The target was an Hpt domain-containing protein from Halocynthiibacter.

Target sequence: MDPKHQAAHATLEAAIAKATHLPVLDALVVAQFVELLGEKRAVFLVSEFTSEIEALSTRLESVLHLNELTPMRGDLHQASGAAATFGLRRLRAIVLALEQDYHSQGTVCFVELAALLRGLMQISSLEFRAAASNSEN

Starting minibinder sequence: MEEEEEEEKAIRLLELLERNPDEFSYDFLKWMLRRLGPEFLEILYKEAKKNPNVSEKIKDVIEEVANE

Here is the predicted structure of the unmutated complex.
Amino acid sequence: MDPKHQAAHATLEAAIAKATHLPVLDALVVAQFVELLGEKRAVFLVSEFTSEIEALSTRLESVLHLNELTPMRGDLHQASGAAATFGLRRLRAIVLALEQDYHSQGTVCFVELAALLRGLMQISSLEFRAAASNSEN
Amino acid sequence: MEEEEEEEKAIRLLELLERNPDEFSYDFLKWMLRRLGPEFLEILYKEAKKNPNVSEKIKDVIEEVANE
Repeated sequence: MDPKHQAAHATLEAAIAKATHLPVLDALVVAQFVELLGEKRAVFLVSEFTSEIEALSTRLESVLHLNELTPMRGDLHQASGAAATFGLRRLRAIVLALEQDYHSQGTVCFVELAALLRGLMQISSLEFRAAASNSEN
Repeated sequence: MEEEEEEEKAIRLLELLERNPDEFSYDFLKWMLRRLGPEFLEILYKEAKKNPNVSEKIKDVIEEVANE
């Protein structure tokens, strides 16, 4: 077995725990995205993304079990791709974890996970705006 | 000139979008393009049409949003 890979994500709980250790931002990706579009457009897109994460979090509040995530996979995939593009590294890792298959959810409660996503999106947006302001000198 | 800077940004965005097309769903591309503003979207469309390396998928979605 190779512990560096998918075996390390045997439960959703383990995958979420691992993701929360990542930095909030990928600084190089953030700087690249801001240089590409300018501060105003980049910040606006990330602020609009807050609404998408809010909607996703609201749907998660109704989820009790892992198999109820299957209808959400398209939205999860889209959110994961967007987060990667914006350099929202920790948020992307959590959303990507929700997209995968697991044996068990462990002790994960989706109401609490929705709250974590909302809080993380707020932190991500604030740090992105701060990083974007520094790049546009 | 500000227009030349915007053209360069448009070229770079097109390069980003072509880097990994499976990472960007059609719905995400439309979501983003709708939020770029009409003036930049027009520049992006013009640059996409000039560039044979831009896939038909990307050209089509830009054109669709530009004509909304």

All structures and effects described here were predicted by computation and assessed at the binding interface, rather than measured.

The first mutant, K9R/P21R, ranked about level with the starting design. In the binder's first helix, K9 had rested against target L37, close to the like charge of target R41. Arginine kept that positive charge and lay against target L36 instead, while position 21 made no consistent contact with the target as either proline or arginine. One hydrophobic neighbour had apparently been traded for another, and the starting design remained the parent.

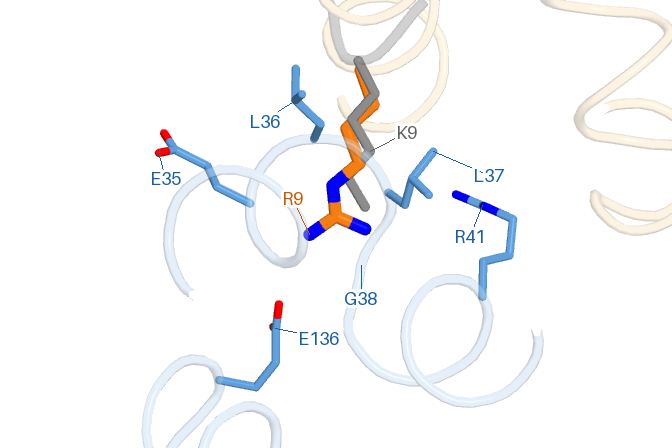
K9R beside target L36, L37 and R41, with the old side chain in gray, the new one in orange and target residues in blue. Each close-up shows one of several predicted models, with close polar atoms joined by dashes; only those that persist from model to model count as bonds in the text.

With F40D, the modelled interface deteriorated sharply. F40, in the third helix of the binder, had packed against target R41, and the mutant could no longer be placed on the target with confidence. An aspartate might seem a natural partner for arginine, but arginine also offers a long aliphatic stem and a flat guanidinium group, both of which suit an aromatic ring. The result suggested that this broad surface mattered more than an opposite charge on a short side chain.

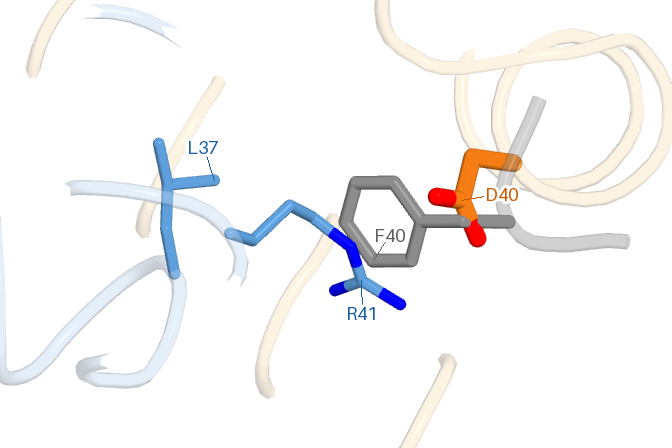
F40D with target L37 and R41.

R12Y/F28H was a far poorer predicted binder than the parent and yielded no reliable model of the complex. In the parent, binder R12 in the first helix formed a salt bridge with target E35, and binder F28 in the second helix sat against target A82. Tyrosine removed the charge needed for the former, while histidine put a smaller, more polar ring at the latter. Either change could have been responsible.

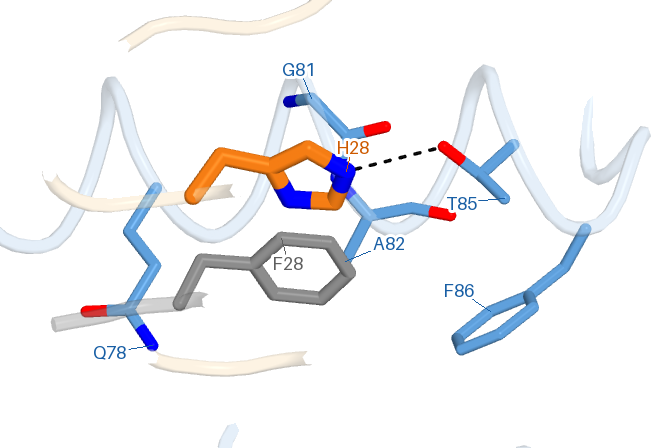
F28H among target Q78, A82, T85 and F86.

F28T, made on its own, also ranked far worse, with no dependable binding arrangement. The small side chain of target A82 leaves room for a bulky partner on the surface of its helix, and the parent's phenylalanine had occupied that room. Threonine is short, branched and partly polar, so it probably left the patch uncovered. This mutant showed that a change at position 28 alone was enough to undo the predicted complex.

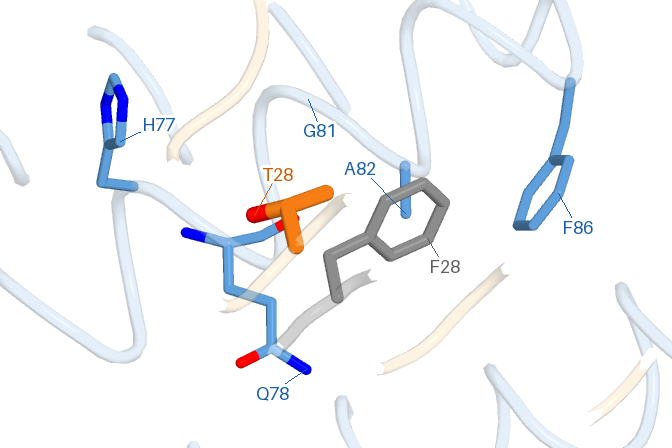
F28T near target Q78, A82 and F86.

E6D/F40Y left the score essentially unchanged. The shorter aspartate in the binder's first helix still formed the salt bridge that E6 had made with target R41, and tyrosine packed against R41 as phenylalanine had. Elsewhere, binder K9 no longer approached the like charge of R41, and binder L13 lost its contact with target L36. Retaining an acid at position 6 and a ring at position 40 appeared sufficient to preserve the interface, but the parent was not replaced.

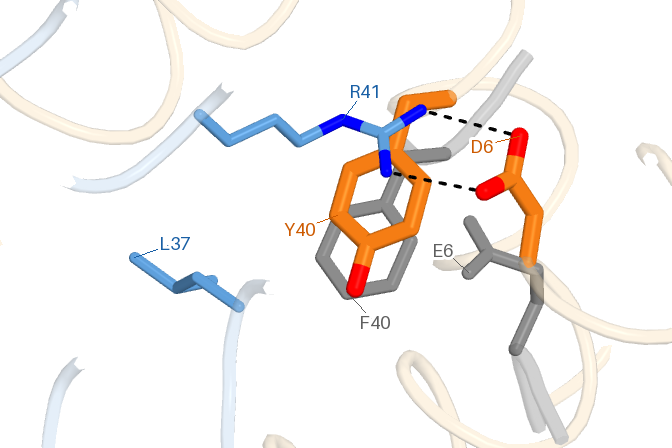
E6D and F40Y around target L37 and R41.

R12E/R35Y was predicted to diminish binding greatly, and its position on the target became uncertain. Binder R35, in the second helix, had served two purposes, lying along target F44, L45 and E48 while forming a salt bridge with E48. Tyrosine could offer packing but no positive charge. Meanwhile, glutamate at position 12 put an acid where the parent had paired with target E35. Both mutations plausibly spoiled charge complementarity, although their shares could not be separated.

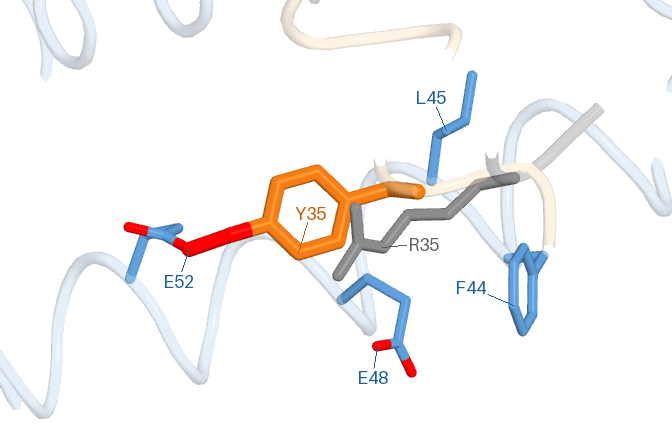
R35Y next to target F44, L45, E48 and E52.

For E6R/F24L, the score was again markedly inferior, and no trustworthy complex emerged. The charge reversal at position 6 replaced the salt-bridge partner of target R41 with a residue expected to repel it, in a region already holding binder K9. F24, in a binder loop, had only grazed target T85. Repulsion was the more obvious explanation, but the smaller leucine might also have disturbed the loop.

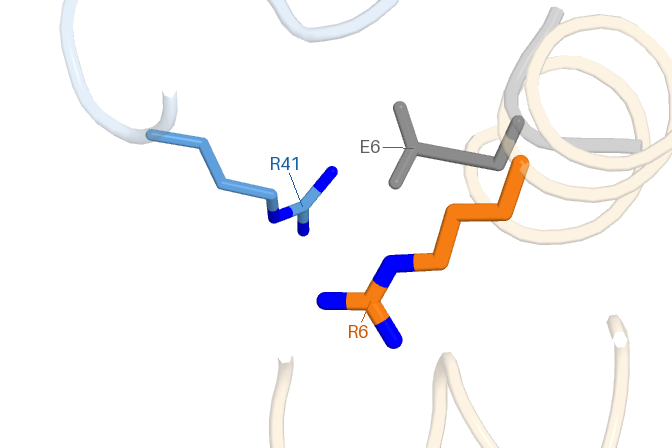
E6R with target R41.

W31V/F40K ranked far below the parent and produced no credible docked structure. W31, in the binder's second helix, had been its most extensively engaged residue, packing against target L45, E48, F49, E52 and F86 and hydrogen bonding to E52. Valine has neither the area of the indole ring nor its hydrogen-bond donor. Lysine at position 40 additionally replaced the ring beside target R41 with a like charge, so each mutation offered a plausible cause.

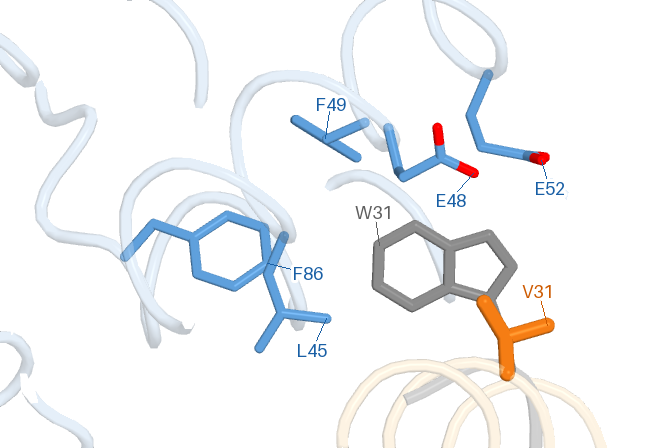
W31V, superimposed on the parent's pose, with target L45, E48, F49, E52 and F86.

K9R/F28G caused a large deterioration in the modelled interface, leaving the binding mode unresolved. Arginine conserved the charge of binder K9 beside target L37 and R41, and had been tolerated in the first mutant. Glycine, however, removed the entire side chain that had covered target A82, and it also tends to destabilize helices. Given the behaviour of F28T, position 28 was the likelier source of the loss.

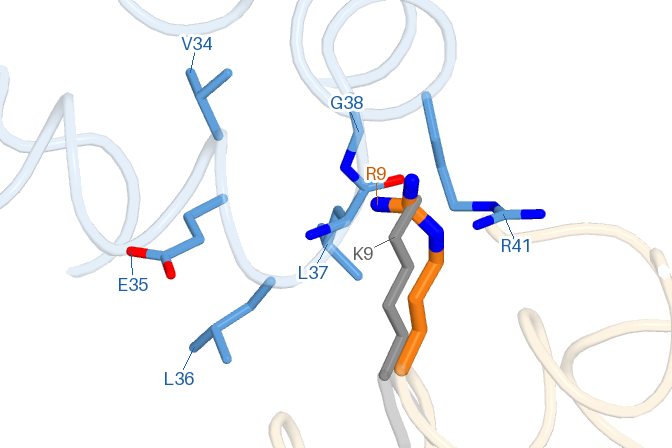
K9R alongside target E35, L36, L37 and R41.

K9R by itself was predicted to boost binding. Whereas lysine had packed only against target L37, arginine reached both L36 and L37, and the wider coverage seemingly outweighed its continued proximity to target R41. The same mutation had brought no gain alongside P21R, when it packed against L36 alone, and the contacts did not reveal why position 21 should matter. K9R was carried forward as the new parent.

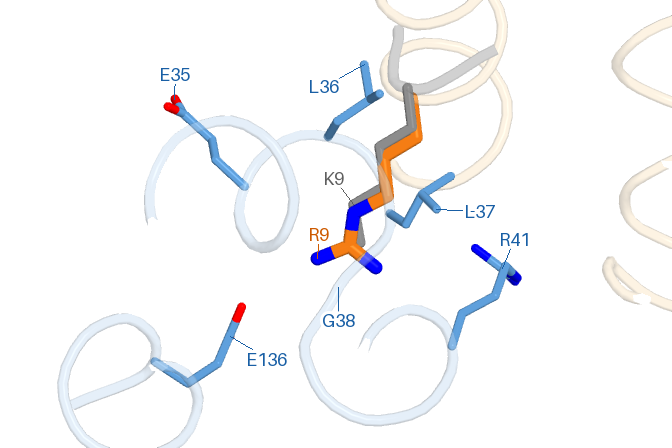
K9R with target L36, L37, G38 and R41.

With L13F/L16Y, the modelled interface improved substantially. Both positions lie in the binder's first helix, where L13 had packed against target L36 and L16 had only brushed it. In the mutant, F13 engaged target L37 and Y16 took over L36, giving each target leucine an aromatic partner. Binder F28 also gained contact with target F86. The larger rings probably filled this hydrophobic region more completely, although the gain belonged to the pair. Both mutations entered the parent.

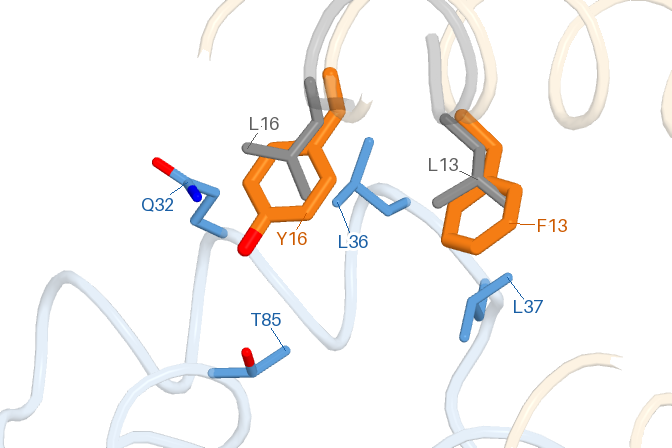
L13F and L16Y near target Q32, L36, L37 and T85.

Y16I was far inferior to this new parent by the score. Isoleucine still packed against target L36, but in the second helix binder W31 lost its packing against target E52, and binder R35 lost that against target F44. Merely touching L36 was evidently insufficient. Since both leucine and isoleucine at position 16 belonged to lower-ranking designs, the larger tyrosine may have helped to seat the whole binder, and it was retained.

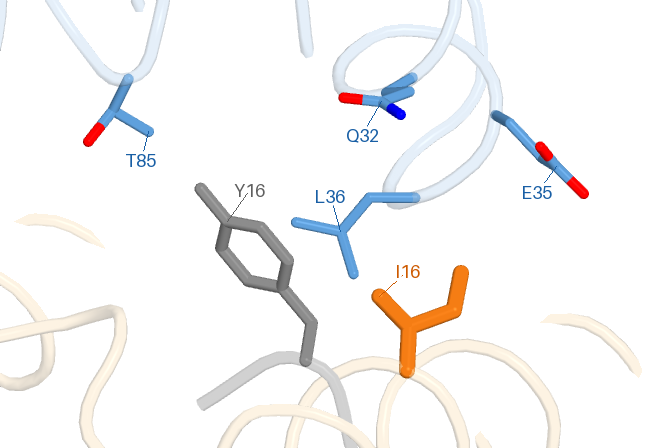
Y16I beside target Q32, E35, L36 and T85.

R9K/F40T gave a much poorer predicted binder, for which no convincing pose was found. In the parent, binder R9 lay against target L37, and binder F40 bridged L37 and R41. Lysine at position 9 had been compatible with a defined complex in the starting design, so its return seemed unlikely to explain the whole loss. Suspicion fell mainly on threonine which, like aspartate and lysine before it, could not supply a ring at position 40.

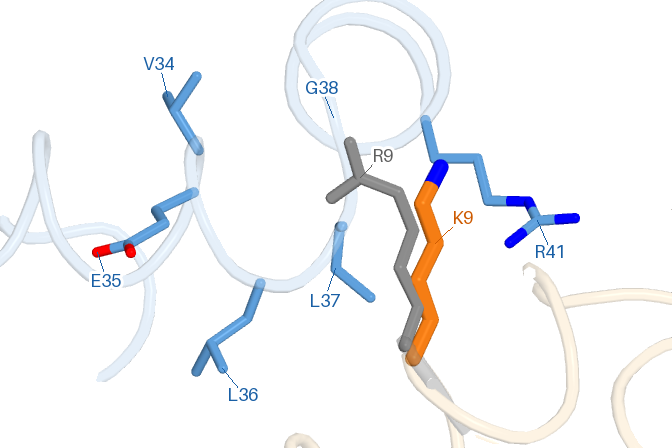
R9K with target L36, L37, G38 and R41.

V54L/A66F ranked better than the parent. Neither position 54, in a binder loop, nor position 66, in the fourth helix, contacted the target consistently before or after mutation. The only contact gained was between the binder's own L36 and target L45. The larger hydrophobic side chains may have adjusted packing within the binder, but the interface offered no direct explanation. This double mutant became the parent.

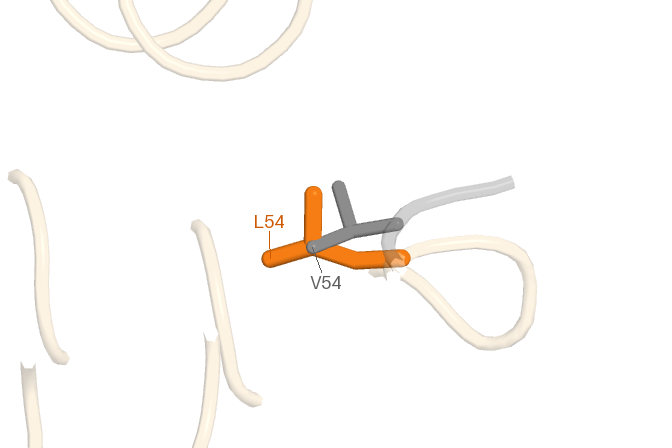
V54L, with no target residue near enough to be shown.

W31N was predicted to weaken binding severely, and the binder lost any well-defined placement. Asparagine can donate a hydrogen bond, as the tryptophan had done to target E52, but it is much shorter and cannot cover the hydrophobic surface of target L45, F49 and F86. This single mutation established the importance of position 31 and, consistent with the earlier valine mutant, pointed to a need for the large indole ring.

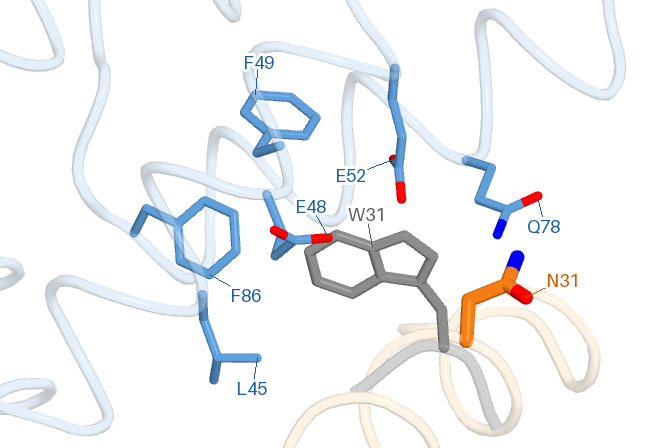
W31N among target L45, E48, F49, E52 and F86.

R12V/P21K proved superior by the score. In this parent, binder R12 no longer formed its original salt bridge and only skimmed target E35 and L36, so there was probably little to lose. Valine kept a marginal contact with target L36, position 21 remained without a stable partner, and the contact between binder L36 and target L45 disappeared. These changes did not account for the improvement, which could not be assigned to either mutation alone. Both were kept.

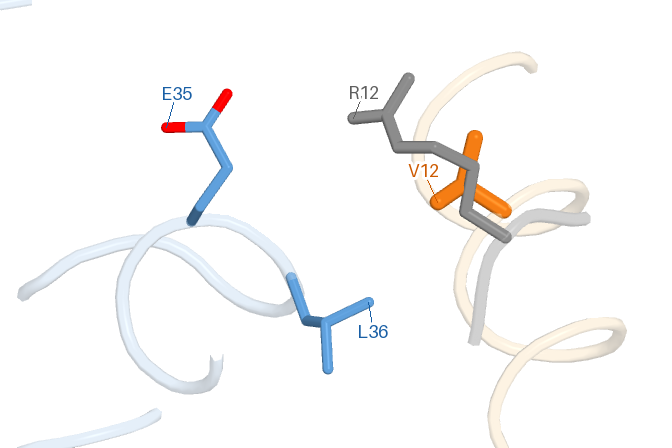
R12V next to target E35 and L36.

This last mutant was the best design overall. It carried K9R/R12V/L13F/L16Y/P21K/V54L/A66F, ranked far above the starting design and had a confidently predicted interface.

Final minibinder sequence: MEEEEEEERAIVFLEYLERNKDEFSYDFLKWMLRRLGPEFLEILYKEAKKNPNLSEKIKDVIEEVFNE

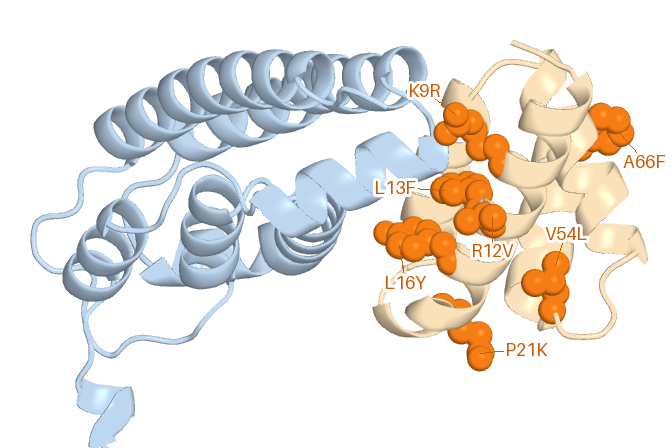
The final complex, with the target in pale blue, the binder in pale orange and side chains that differ from the start as orange spheres.

Taken together, the predictions favored a binder that covered the target's hydrophobic helical surface with large aromatic side chains. In the second helix, tryptophan at position 31 spanned target L45, F49 and F86 and hydrogen bonded to E52, while phenylalanine at position 28 covered target Q78, A82, T85 and F86. Binder F24 and M32 supported them by packing against target T85 and against target F33 and L45, respectively. Position 40 called for a ring, phenylalanine or tyrosine, beside target R41. Around target L36 and L37, the preferred binder residues were F13 and Y16, together with R9, which in the final model also hydrogen bonded to the backbone of target E35 and L36.

The favored charges were an acid at binder position 6 facing target R41 and an arginine at position 35 facing target E48, although both were tested only in double mutants. The initial salt bridge from position 12 was ultimately dispensable. The predictions argued against small or polar replacements for the rings at positions 28, 31 and 40, against isoleucine in place of Y16 and, less conclusively, against placing like charges opposite target R41 at position 6 or target E35 at position 12.